Substitutions at the interface of a nanobody designed against dodecin

The starting design was a 125-residue nanobody (VHH) modelled against dodecin, a bacterial flavoprotein, with its CDR3 loop lying along a target strand and its CDR2 against a helix. Nothing was measured in a laboratory: the structures and effects were all computed predictions. Residues were numbered sequentially along each chain, not by an antibody scheme.

Target sequence: MSDHVYKVVELVGSSPVSTDEAIRNAIVRASGTLRNLRWFEVVETRGHIEDGKVHHFQVTLKVGFTLD

Starting design: EVQLVESGGGLVQAGGSLRLFCAASGFTFSKSDFAWLRQAPGKRREWVAYIGLKGLTLYADSVRDRFTISRDNAKNTVSLQMNSLKPEDTAIYFCAARRGSSTFFSLDEEAYDHWGQGTQVTVSS

Predicted starting complex, target first:
Amino acid sequence: MSDHVYKVVELVGSSPVSTDEAIRNAIVRASGTLRNLRWFEVVETRGHIEDGKVHHFQVTLKVGFTLD
Amino acid sequence: EVQLVESGGGLVQAGGSLRLFCAASGFTFSKSDFAWLRQAPGKRREWVAYIGLKGLTLYADSVRDRFTISRDNAKNTVSLQMNSLKPEDTAIYFCAARRGSSTFFSLDEEAYDHWGQGTQVTVSS
């Protein structure tokens, strides 16, 4: 197998629970609409603050998929 | 010498459970990411579950909510708890390892440096 071409999209996952859950949410949603997910890279992590508390976590991902 | 040795495979009835183990030696377990992959007869090997060095877990859609991957850094083992097994889960299951990363995760087989020999799981109806 020598497929070296990836389609790359940038996603932001979010979760009120954790950054791991934010990553999972993004990957699950992407898997439902995009085929051949192969890798992802965490680009940044952010927190959304409301009323002095972290309301939810946000994680920006680059996600690589092989072409069909 | 680096070794990954799978165990726990066998024959089980549909709806049953099995727990697979992957014993690792010869490299720094705590700095590694691990995956389980499987290969059914006549099909290409497919990713099943992933566990990162910091504990991030990810699952293929077909096994999510039925399988649980875990790691025990003290015992240098990775486990796969497989519940509600179906005939389509029949395959040889492989444990694979790579140098871990907190920011990059890959399901490509080329990303994994070390592989076990596989353990057969057969689910009868």

In CDR3, T103, F105 and L107 formed backbone hydrogen bonds with target V42, F40 and R38 respectively, much as neighbouring strands pair in a sheet. Binder F104 lay against target W39 and E41, and binder D108 engaged target Y6 and R38. Along the target helix, binder L56 touched D20 and I23, binder T57 and L58 met R24, and framework R64 rested on V28.

The first round made the substitution T103R, replacing a threonine whose backbone paired with target V42. The variant's predicted interaction kept about the strength of the running best, so T103 stayed. Arginine preserved the pairing and added a hydrogen bond to the backbone of V42, without evident benefit.

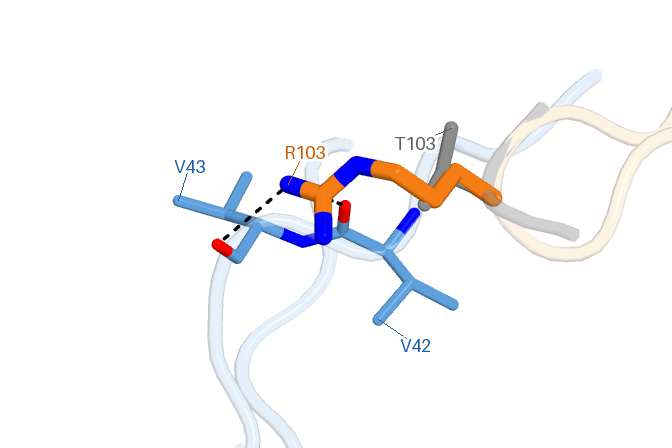
T103R beside target V42 and V43, with the old side chain in gray, the new one in orange and target residues in blue. Only one of the repeated predictions is pictured each time, with dashes for its possible hydrogen bonds; the description keeps to bonds found in a majority of the models.

Round two introduced L107I, where leucine had hydrogen-bonded to target R38 through its backbone. The substitution appeared to have no real effect on predicted binding and was set aside. Isoleucine kept the backbone pairing and leaned on R38, while binder L56 lost contact with target I23, so gain and loss may have cancelled.

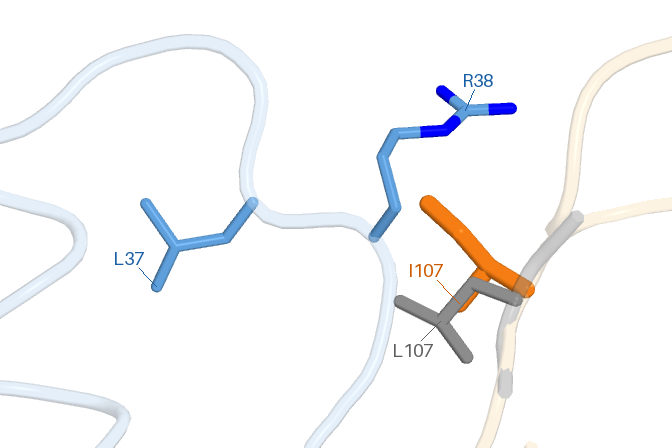
L107I with target L37 and R38.

Round three tried T103W at the threonine paired with target V42. When it was introduced into the running best, predicted binding was weakened, and T103 was retained. The variant could not be placed reliably on the target; difficulty accommodating the bulky indole was one possible cause.

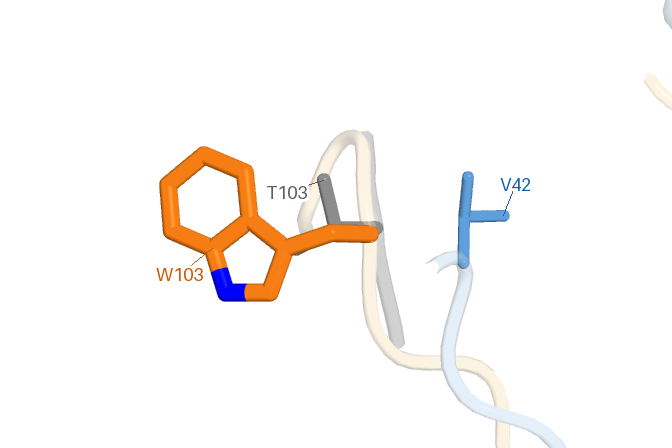
T103W with target V42.

In round four, L107F replaced the leucine whose backbone bonded to target R38. The modelled interaction gained strength, and this variant became the running best. Phenylalanine kept the backbone pairing and settled against target L37, R38 and F40. Its ring probably covered a largely hydrophobic patch that neither leucine nor isoleucine could span.

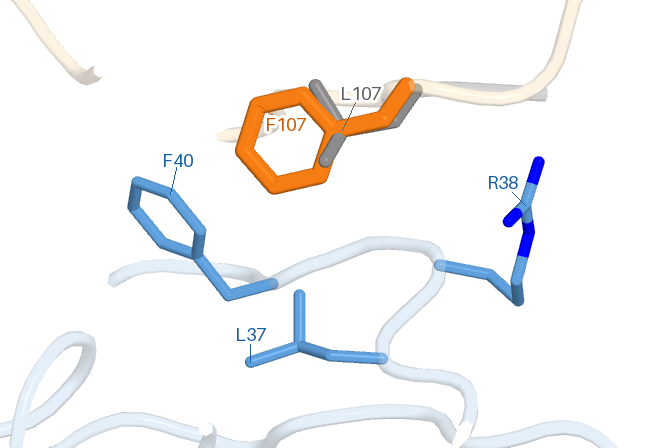
L107F with target L37, R38 and F40.

Round five applied F104K to the design now carrying F107, removing a ring that touched target W39 and E41. It appeared to leave predicted binding unaffected and was not adopted. Lysine touched only E41, and its positive charge near that glutamate may have offset the lost contact, although no salt bridge was seen.

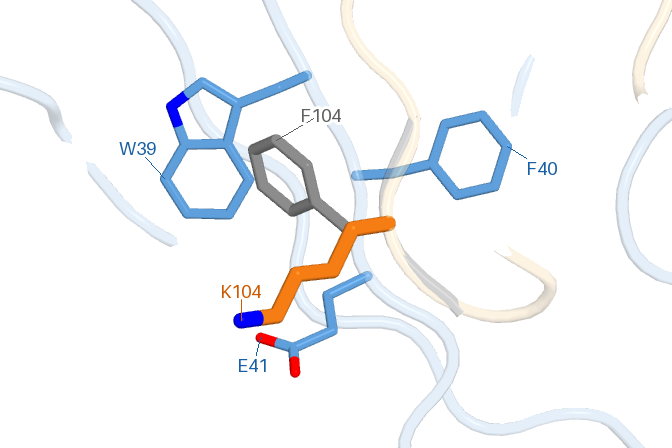
F104K with target W39, F40 and E41.

Round six tested F104L on the same ring beside target W39 and E41. With this substitution, computed binding was weakened, so F104 remained. Like lysine, leucine kept the contact with E41 and lost W39, but it had no charge to offer in return, which could explain the difference.

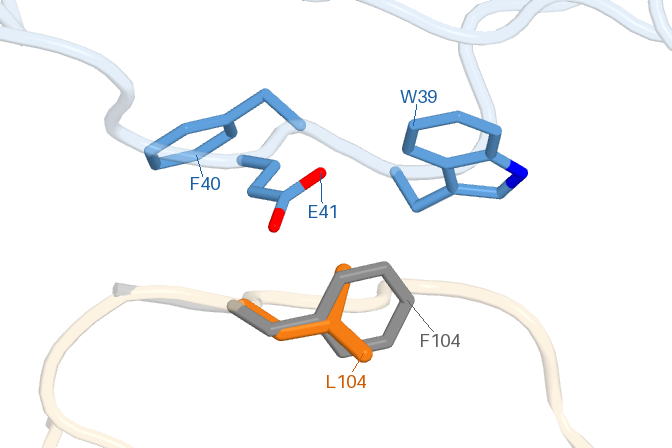
F104L with target W39, F40 and E41.

In round seven, S106G changed a serine that only grazed target R38 and W39. The predicted interaction lost a great deal of strength against the running best, and the variant was discarded. Glycine grazed the same residues, while binder L56 lost its contact with target I23. These small changes did not explain so large an effect; glycine may have made the loop too flexible.

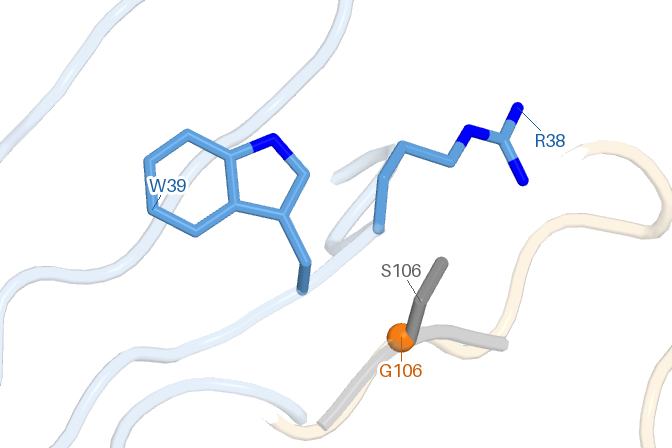
S106G with target R38 and W39.

Round eight made S106D at that serine, on the fringe of target R38 and W39. It appeared to impair predicted binding and was dropped. Aspartate made closer contact with W39, but binder L58 lost a contact with target I27 present in the running best. The larger, charged side chain may have shifted how the nanobody sat.

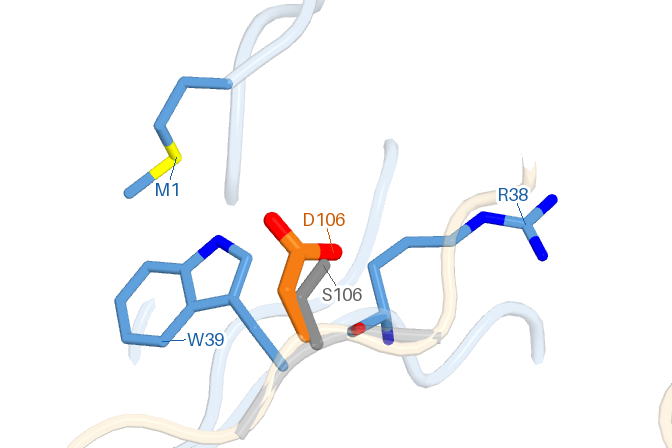
S106D with target M1, R38 and W39.

Round nine moved to CDR2 with L58I, where leucine lay against target R24, I27 and F40. When it was introduced, modelled binding was left essentially unchanged, and L58 stayed. Isoleucine retained only the contact with R24, suggesting that this position's reach to I27 and F40 was dispensable.

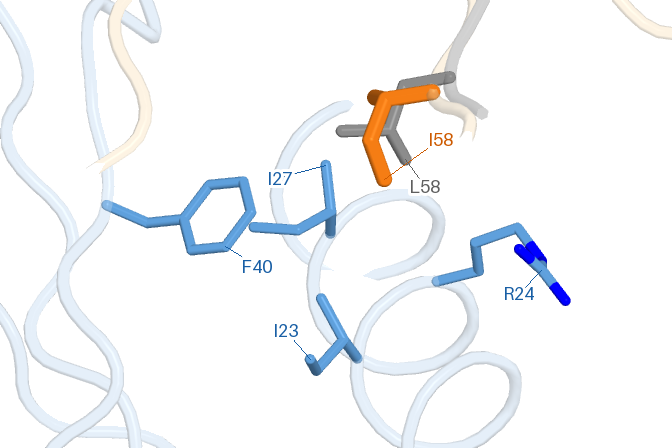
L58I with target I23, R24, I27 and F40.

In round ten, F105Q replaced a phenylalanine that both rested on target F40 and paired with its backbone. The predicted interaction fell far below the strength of the running best, which kept F105. No dependable arrangement of the complex emerged. Since glutamine could in principle make the same backbone bond, the missing hydrophobic ring was the likely cause.

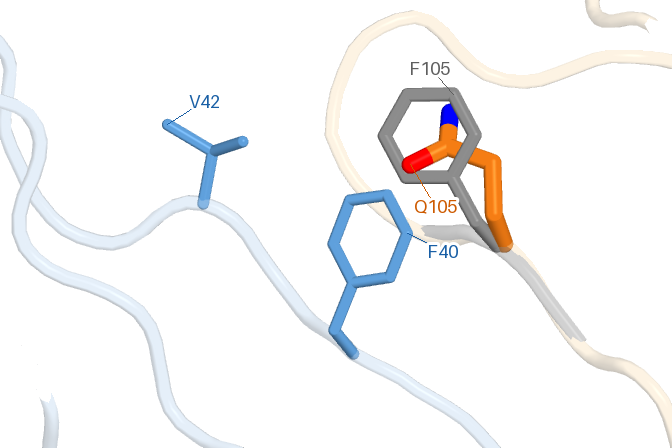
F105Q with target F40 and V42.

Round eleven introduced D108F, where aspartate hydrogen-bonded to target Y6 and lay against target R38 in a salt bridge. The substitution appeared to impair predicted binding severely and was rejected. Phenylalanine still touched R38 but made neither polar interaction, and a large nonpolar ring probably suited this polar site poorly.

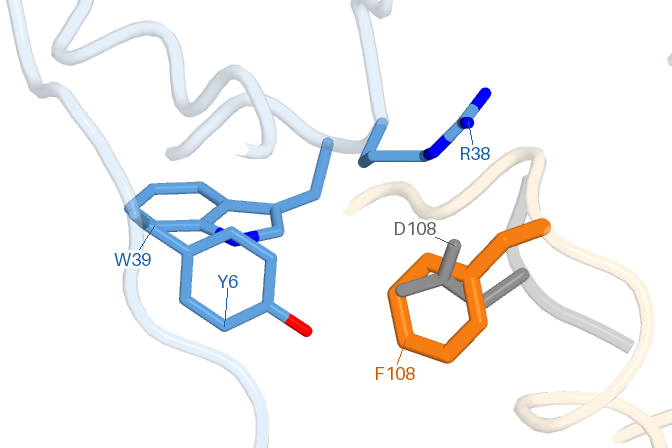
D108F with target Y6, R38 and W39.

Round twelve tried D108T at the same aspartate, the partner of target Y6 and R38. With threonine in place, computed binding was essentially unchanged, and D108 was retained. Threonine also touched R38 without the hydrogen bond or salt bridge. Their loss alone therefore seemed insufficient to explain the phenylalanine result, with size and polarity the likelier distinction.

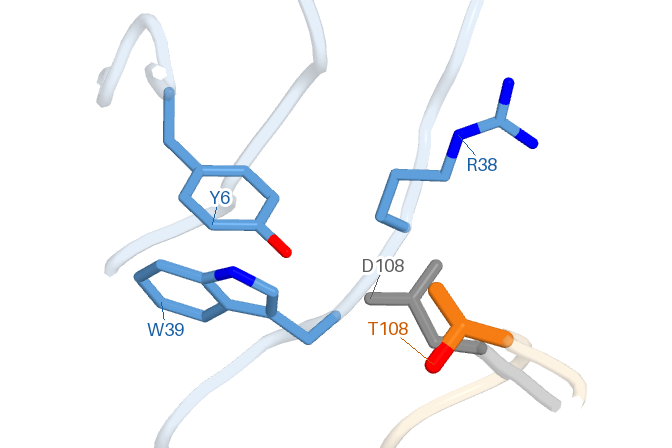
D108T with target Y6, R38 and W39.

In round thirteen, F107D removed the ring lying across target L37, R38 and F40. The modelled interaction lost much of its strength, so F107 stayed. The variant's position on the target was uncertain. Despite the nearby arginine, a short, charged side chain was presumably a poor match for the hydrophobic patch.

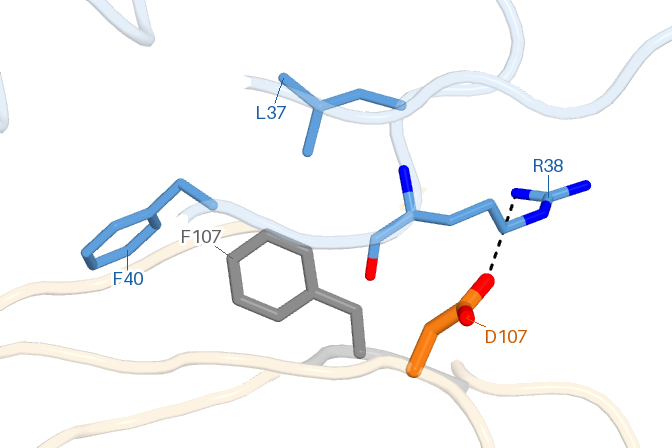
F107D with target L37, R38 and F40.

Round fourteen made S106L at the serine that lightly brushed target R38 and W39. It appeared to impair predicted binding greatly and was not kept. The complex could not be modelled with confidence. Together with glycine and aspartate, leucine suggested that serine's small, neutral, polar side chain helped the loop hold its shape.

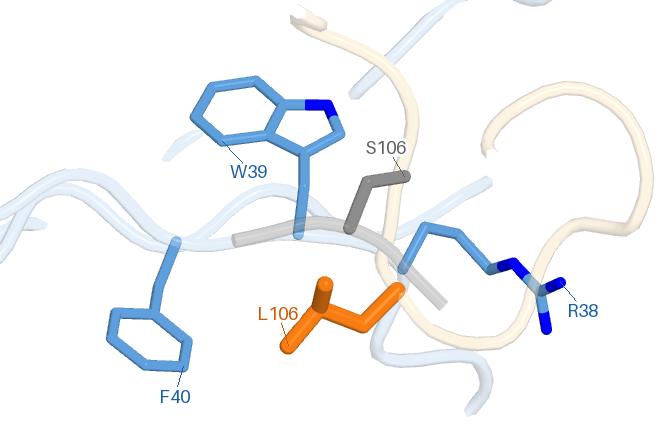
The S106L variant laid onto the earlier design's pose, with target R38, W39 and F40.

Round fifteen tested T103F at the threonine bonded to the backbone of target V42. On its introduction, predicted binding stayed about the same, and the running best kept T103. Phenylalanine preserved the backbone bond, as arginine had. The position thus seemed to act mainly through its main chain, though the contacts did not show why tryptophan differed.

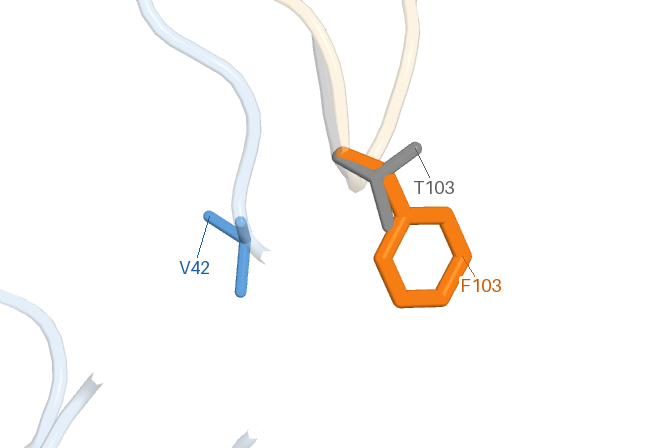
T103F with target V42.

In round sixteen, D108E lengthened the acidic side chain that hydrogen-bonded to target Y6 and formed a salt bridge with target R38. The predicted interaction gained strength over the running best, and the substitution was carried forward. Glutamate hydrogen-bonded to target H4 as well as Y6 and lay against Y6 and R38, although the salt bridge was gone. Its extra methylene probably supplied the reach for these new contacts.

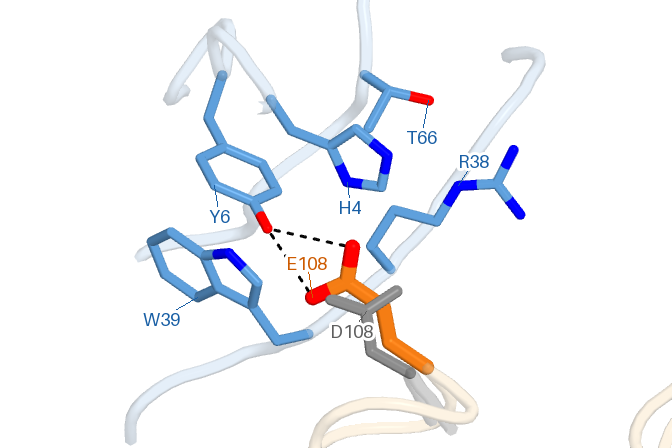
D108E with target H4, Y6, R38, W39 and T66.

The best design overall combined L107F and D108E. It was predicted to bind far better than the starting design, with moderate confidence in the modelled interface. In that model, binder F107 rested on target L37 and F40 while pairing with the backbone of R38, and framework D61 hydrogen-bonded to target S31.

Final design: EVQLVESGGGLVQAGGSLRLFCAASGFTFSKSDFAWLRQAPGKRREWVAYIGLKGLTLYADSVRDRFTISRDNAKNTVSLQMNSLKPEDTAIYFCAARRGSSTFFSFEEEAYDHWGQGTQVTVSS

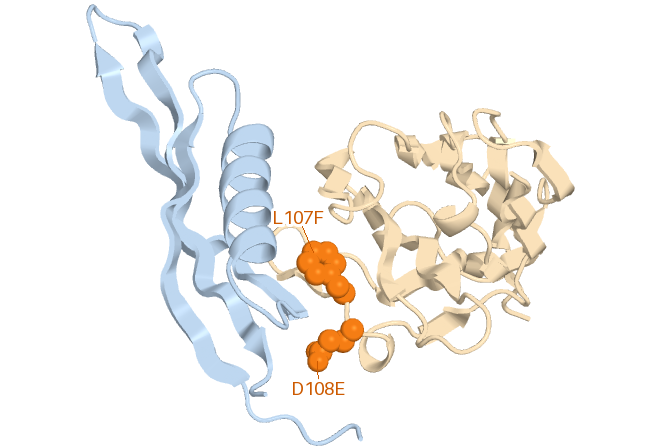
The whole final complex, with the target in pale blue, the binder in pale orange and the side chains changed by L107F and D108E as orange spheres.

Taken together, the predictions favored a binder whose CDR3 backbone paired with target R38, F40 and V42, with phenylalanines at binder positions 105 and 107 covering the surface around target F40 and L37. They favored serine between those rings, despite its slight contact, and glutamate at position 108, long enough to reach target H4 as well as Y6. Elsewhere in the binder there was more latitude: position 104 accepted phenylalanine or lysine, position 103 threonine, arginine or phenylalanine, and position 58 leucine or isoleucine against the helix. The predictions argued most strongly against glutamine at 105, aspartate at 107, glycine or leucine at 106 and phenylalanine at 108, and also against tryptophan at 103, leucine at 104 and aspartate at 106.